# Substitutions in a minibinder against a ubiquitin-like protease domain

The target is the ubiquitin-like protease family profile domain-containing protein of Phaseolus angularis.

Target sequence: MSQKETYTLCHTLMDSMHWQLMVIISKACKIIWFCSLHRKMKNDLRTMLQGVIGKSRGQLVQILYPKCNQQLDSWKCGFYVMCWIKTIIRAVITDDWNERFKSTSPIPEDTIRQIRQEWTAYLLQRWS

Starting binder sequence: QDFQPSKEELKTALSNWKAMEIEEEALLEGETEEERRERRIRTFTIVLRIFAKVANEISASIGIILVPFLQ

The two are predicted to dock like this:
């Protein structure tokens, strides 16, 4: 009981930081936005990016919001970002973003555990 | 911004990272619950920034940017 109450409090405070993923493809004047809570990019950020990227190419920046995995909790967002990055890099994804990220179901716990273990081992091997 | 954590800082962050998945993470010696929360956030930040850095080094055609939002 006290451990469960501590768990809830810790999760609430951890959830005060929400991680989102932005993929920028400058040559295509395109931004891909991933959010495990399915929130869209804030307007002031969108306006700023349109000024920086759109000005250099004289084009309107296109923002895509793939229907990506949606977390049902509020503390796993960093792991979702890691899983998406791994998918993008391993499959060398450069287009068809909405077709490649169609699943809105939560990422399975085994997948979260696996990504954490894989990247921990990689980082230790590289920097040990 | 770019920083270069020491090898010891990396090892500590990675050890904390391995422990963070579980709700049973114990307080460190003399650590308050507030200090544990800050350590978990700092650990997440370090690992995610390294992860994104490695991904950007591998990717030739896209930029990968982590966007934090503090509520």
């Amino acid at each position: 009981m006290s451990q469960k109450e501590t768990y809830t409090l810790c999760h609430t405070l951890m959830d005060s930081m929400h991680w989102q993923l932005m993929v920028i493809i400058s040559k295509a004047c395109k931004i891909i936005w991933f959010c495990s809570l399915h929130r869209k990019m804030k307007n002031d950020l969108r306006t700023m990016l349109q000024g920086v990227i759109g000005k250099s190419r004289g084009q309107l920046v296109q923002i895509l919001y793939p229907k990506c995995n949606q977390q049902l909790d509020s503390w796993k967002c960093g792991f979702y970002v890691m899983c998406w990055i791994k998918t993008i890099i391993r499959a060398v994804i450069t287009d068809d973003w909405n077709e490649r990220f169609k699943s809105t179901s939560p990422i399975p716990e085994d997948t979260i555990r696996q990504i954490r273990q894989e990247w921990t081992a990689y980082l230790l091997q590289r920097w040990s | 911004q770019d920083f270069q954590p020491s090898k010891e800082e990396l090892k500590t962050a990675l050890s904390n990272w391995k422990a963070m998945e579980i709700e049973e993470e114990a307080l460190l010696e003399g650590e308050t619950e507030e200090e544990r929360r800050e350590r978990r956030i700092r650990t997440f930040t370090i690992v995610l920034r390294i992860f994104a850095k490695v991904a950007n080094e591998i990717s030739a055609s896209i930029g990968i940017i982590l966007v934090p939002f503090l509520q």

All structures and binding effects here are computed rather than measured, and may be mistaken.

1. The binder's A55, in its second helix, rests against target I89. What happens when A55F puts a ring there? The design is predicted to bind worse than the parent, meaning the best design so far, and is dropped. The model cannot place it reliably, but a plausible reading is that phenylalanine needs more room than this spot offers.

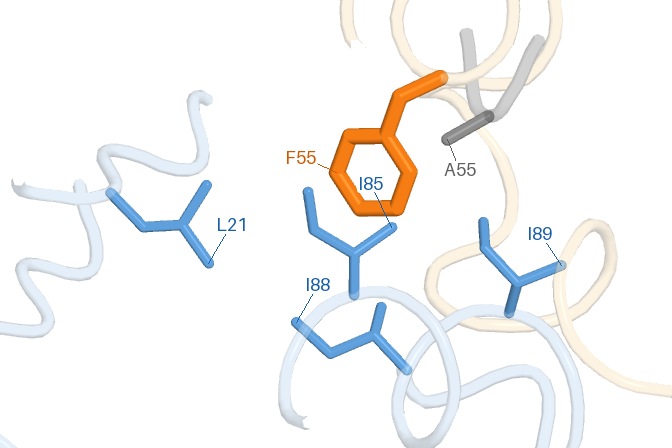
A55F laid onto the parent's pose, with the old side chain gray, the new one orange, and target L21, I85, I88 and I89 blue. Each close-up shows one of several predicted models, with close polar atoms joined by dashes; a bond that most other predictions lack is treated as absent in the text.

2. Binder I22 has no steady partner, while F69 touches target K42 and makes a backbone hydrogen bond with target H18. How does I22G/F69V fare? Predicted affinity increases, and both substitutions are kept. V69 retains the bond but loses K42, G22 grazes target R113 and R116, and binder R40 gains contact with target W75. A more flexible loop might contribute, though neither substitution is tested alone.

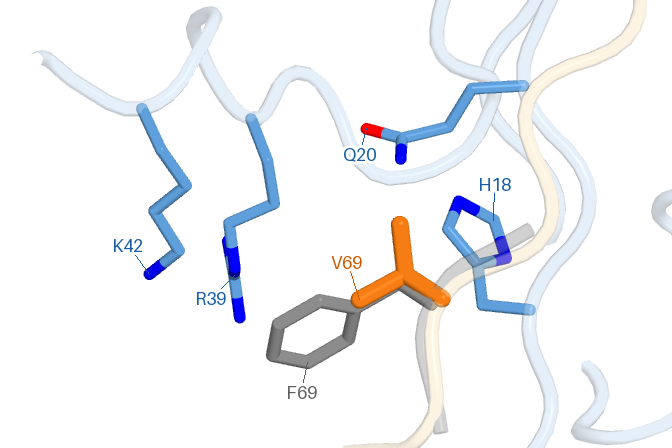
F69V beside target H18, Q20, R39 and K42.

3. Binder W17, in the first helix, lies against target F79, M82, R116, W119 and T120, hydrogen bonding to T120 and the R116 backbone. What does W17T do? It is predicted to destabilize the complex greatly, so the parent stays. No reliable pose emerges. Threonine is probably too short and polar to cover this largely hydrophobic patch.

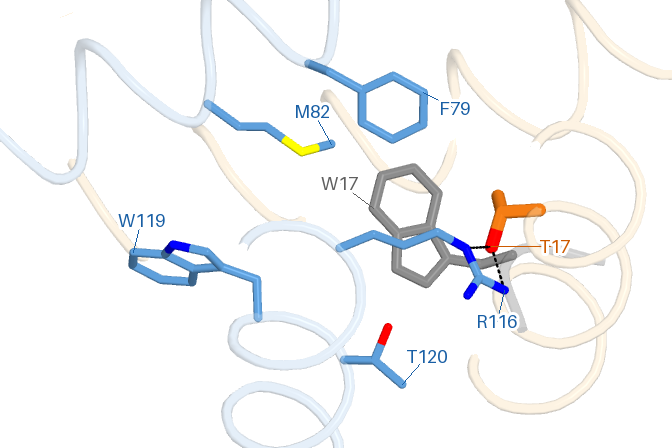
W17T among target F79, M82, R116, W119 and T120.

4. In the binder's second helix, L48 contacts target W19, G78 and M82, and S59 just reaches target I89. What should we expect of L48E/S59E? This design is far inferior by the score and is discarded. Its placement is uncertain. Burying a carboxylate among nonpolar side chains is costly, which could explain harm from either substitution.

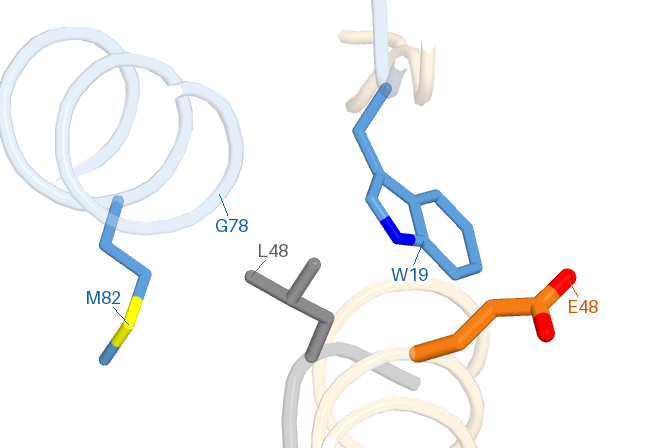
L48E laid onto the parent's pose, with target W19, G78 and M82.

5. On the binder's strand, L66 leans on target W19. How does the complex respond to L66E? Predicted affinity decreases sharply, and leucine stays. There is no dependable structure to inspect, but glutamate likely removes a hydrophobic contact and brings a charge to where water cannot easily surround it.

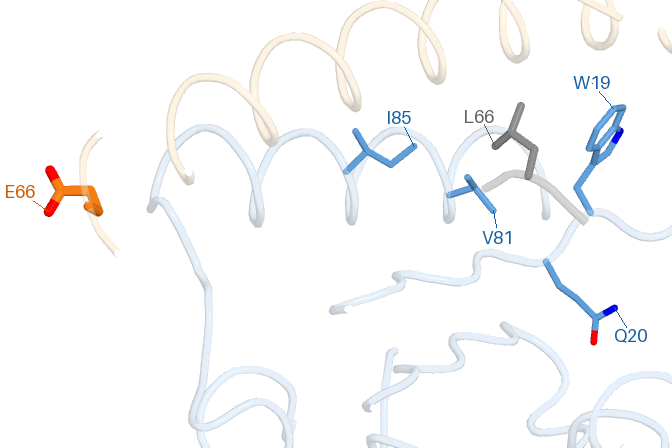
L66E laid onto the parent's pose, with target W19, Q20, V81 and I85.

6. Binder W17 both covers the patch around target F79 and M82 and hydrogen bonds to R116 and T120. What if W17N offers an amide instead? The design is predicted to bind far worse and is set aside. It too lacks a trustworthy pose. Together with threonine, this suggests that hydrogen-bonding ability cannot replace hydrophobic bulk here.

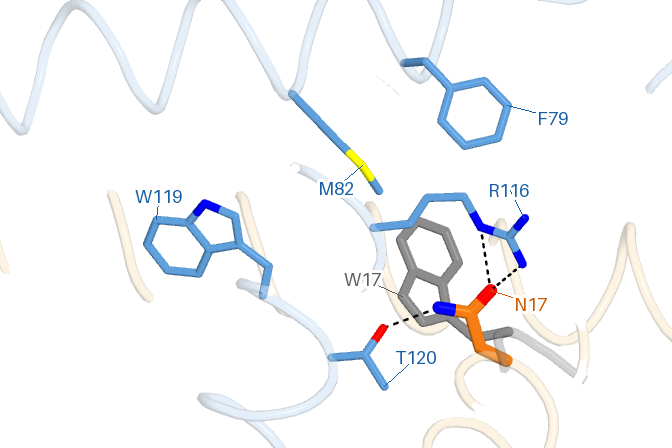
W17N among target F79, M82, R116, W119 and T120.

7. Binder R37 has no lasting contact, whereas V67 pairs with the backbone of target Q20 and touches Q20, M22 and W33. Where does R37F/V67W lead? The pair is expected to hurt, and the parent stands. F37 finds no steady partner, while W67 keeps valine's contacts and adds target L45. The contacts do not explain the loss, although the large ring may fit with some strain.

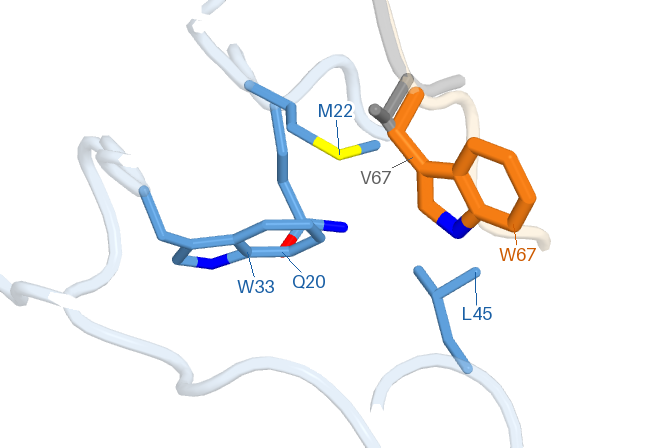
V67W beside target Q20, M22, W33 and L45.

8. Binder F51 extends from the second helix to target M82, I85 and W119. What follows when F51A removes its ring? Predicted affinity increases greatly, making this the parent. A51 still touches M82 and W119. Binder P5, L14 and V54 gain contacts with target W127, T120 and R126, respectively. Meanwhile target T120 loses its hydrogen bond to binder W17 and its contact with K18, and binder V54 leaves target W119. The ring may have been a wedge that kept the helices from settling.

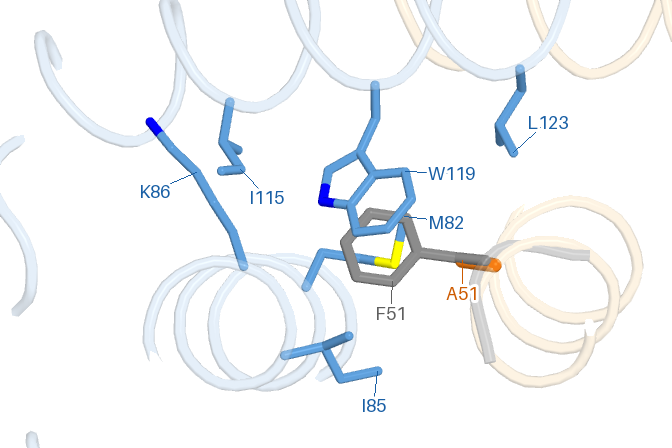
F51A among target M82, I85, K86, I115, W119 and L123.

9. Binder E25, in a loop, skims target W75, and I65 pairs with the backbone of target M22 while touching M22 and I24. How does E25F/I65M compare? It is about level by the score and is not kept. F25 makes no steady contact, and M65 preserves those of isoleucine, suggesting that either nonpolar side chain serves at this strand position.

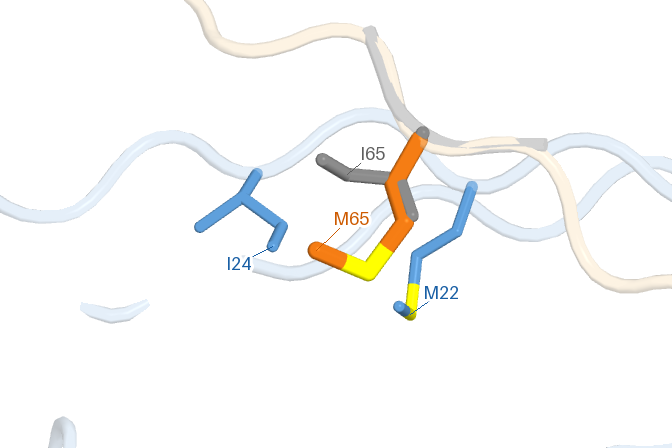
I65M beside target M22 and I24.

10. Binder V47, in the second helix, only brushes target M82 and L123. What is the effect of an extra carbon in V47I? Predicted affinity is essentially unchanged, so valine remains. I47 sits more firmly against M82, but contacts elsewhere are both gained and lost, perhaps cancelling out.

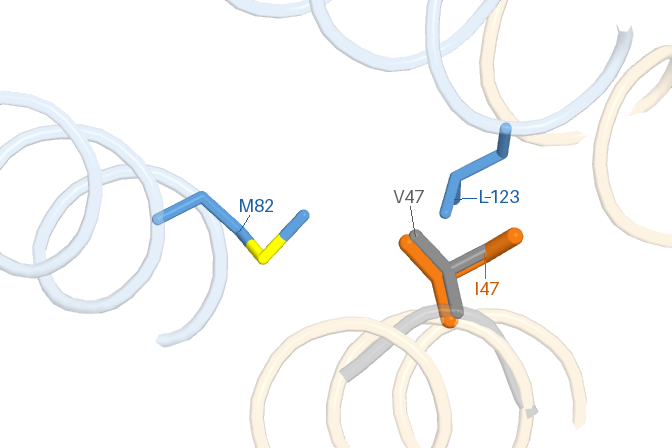
V47I beside target M82 and L123.

11. In the current parent, binder R37 touches target D15. What comes of R37N? The design is predicted to bind about as well, and the parent is retained. N37 has no steady partner, and the backbone bond to target I24 passes from binder G63 to I65. The arginine's contact apparently contributes little, despite the opposite charges.

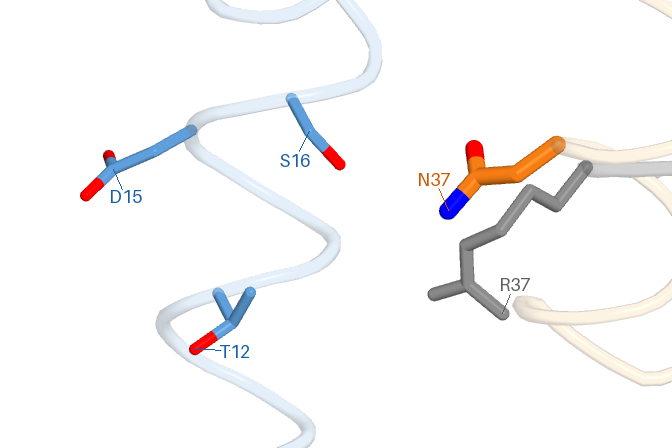
R37N near target T12, D15 and S16.

12. Binder V67 lies against target Q20, M22 and W33, its backbone bonded to Q20. What does V67I bring? It is expected neither to help nor to hurt, and is not adopted. The strand slides, so that I67 pairs with target M22 and touches M22 and I24, while binder I65 pairs with I24. The strand seems to have more than one comparable alignment.

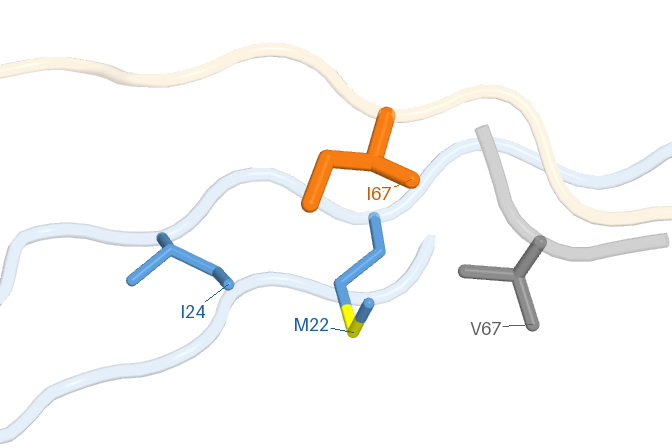
V67I with target M22 and I24, the parent laid onto the new pose.

13. Binder I50, in the second helix, meets target L123 and W127. How does its isomer do in I50L? The substitution is predicted to stabilize the complex and is carried forward. L50 keeps both partners. Binder V47 and V54 gain target M82 and W127, respectively, while binder P5 and L70 lose W127 and M17. Leucine's shape and greater preference for helices may seat this segment better.

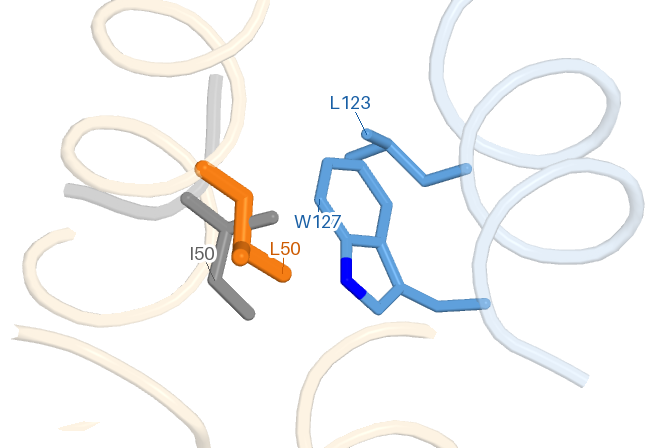
I50L beside target L123 and W127.

14. Binder E34, also in the second helix, makes no steady contact with the target. What does shortening it by E34D do? Predicted affinity holds about steady, and glutamate stays. D34 is likewise unengaged, although binder E23 gains a hydrogen bond to target S74. Keeping the same charge outside the interface probably disturbs little.

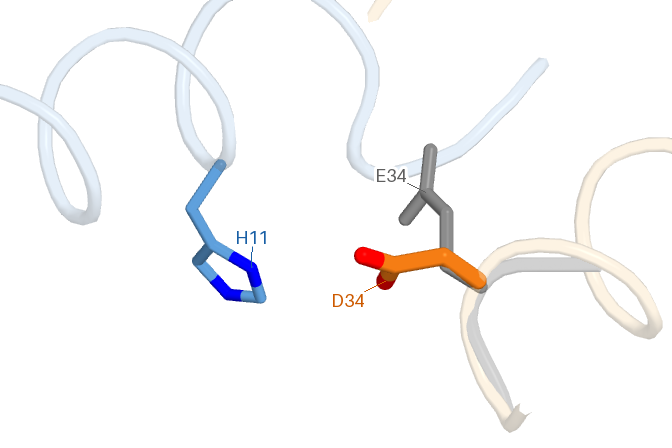
E34D shown with target H11.

15. Binder K11, in the first helix, grazes target L124, and V67 still contacts target Q20, M22 and W33. What about K11L/V67M? The design is inferior by the score, so neither substitution is kept. Both new residues reproduce the old contacts, including the backbone bond to Q20, leaving the loss unexplained.

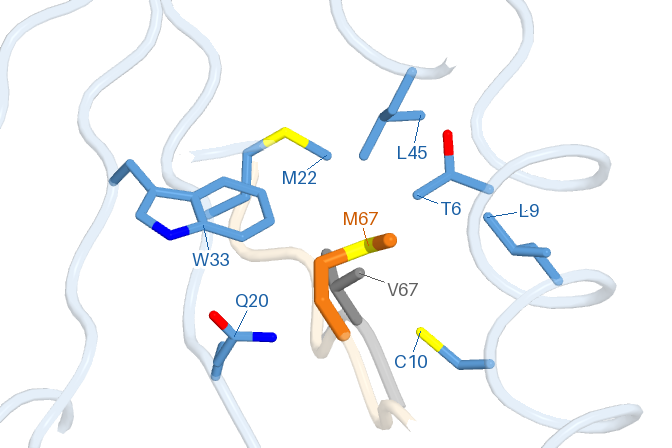
V67M among target T6, L9, C10, Q20, M22, W33 and L45.

16. Binder E24 lies in the loop between the helices, with no regular target partner. How does E24I turn out? It is expected to hurt badly and is rejected. The isoleucine has no steady partner either, so contacts give no explanation. Perhaps the loop needs a polar residue here to hold its shape.

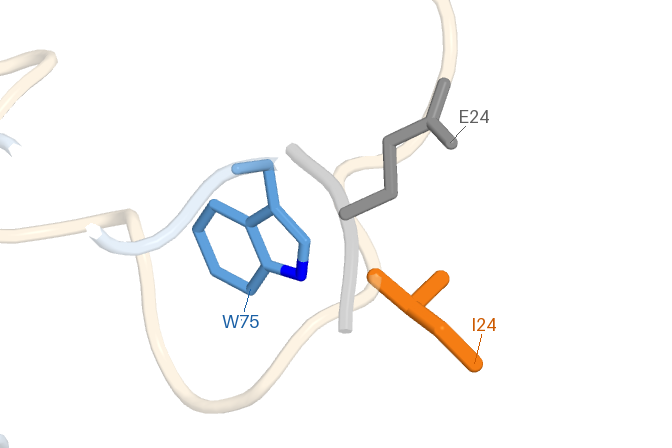
E24I shown with target W75.

17. Binder W17 now touches target F79, M82 and R116 and bonds to the R116 backbone, while S59 lightly meets target I89. What results from W17L/S59F? The design is predicted to bind better and becomes the parent. The pose shifts, with L17 retaining F79 and M82 and bonding to R116 through its own backbone. F59 spreads over target I88, I89, V92 and T94. Leucine plausibly supplies the hydrophobic cover that threonine and asparagine lack, while phenylalanine extends the interface, but their contributions cannot be separated.

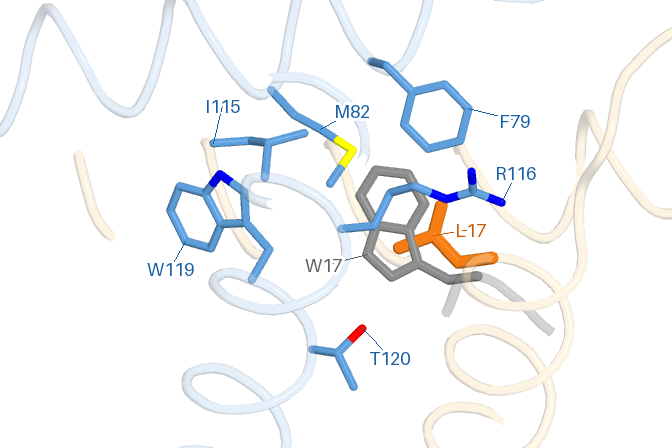
W17L among target F79, M82, I115, R116, W119 and T120.

The best design overall carries W17L/I22G/I50L/F51A/S59F/F69V and is predicted to bind far better than the start, with a confidently modelled interface.

Final binder sequence: QDFQPSKEELKTALSNLKAMEGEEEALLEGETEEERRERRIRTFTIVLRLAAKVANEIFASIGIILVPVLQ

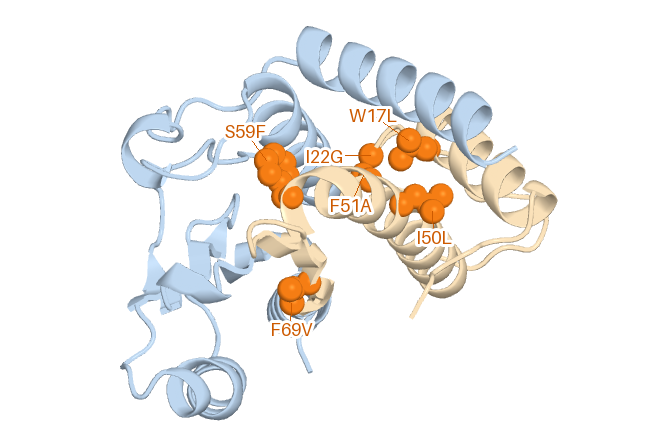
The final complex, with the target pale blue, the binder pale orange and side chains that differ from the start as orange spheres.

What, then, does this target want? The predictions favor a hydrophobic helical face beside a paired strand. Binder L10, L14 and L50 cover the region of target L123 and W127, while F44 and L48 meet target W19. Binder position 17 appears to need a substantial nonpolar side chain against target F79 and M82. Size must suit the site: alanine is favored over phenylalanine at 51 and 55, and leucine over isoleucine at 50, while phenylalanine at 59 is favored in company with L17.

In the final model, the binder's strand has shifted by two residues from the start, pairing I65, V67 and V69 with target I24, M22 and Q20. The predictions favor keeping binder position 66 hydrophobic and, more tentatively, valine or isoleucine at 67. They argue against small polar residues at 17, isoleucine at 24, glutamate at 66, and glutamates at 48 and 59 together.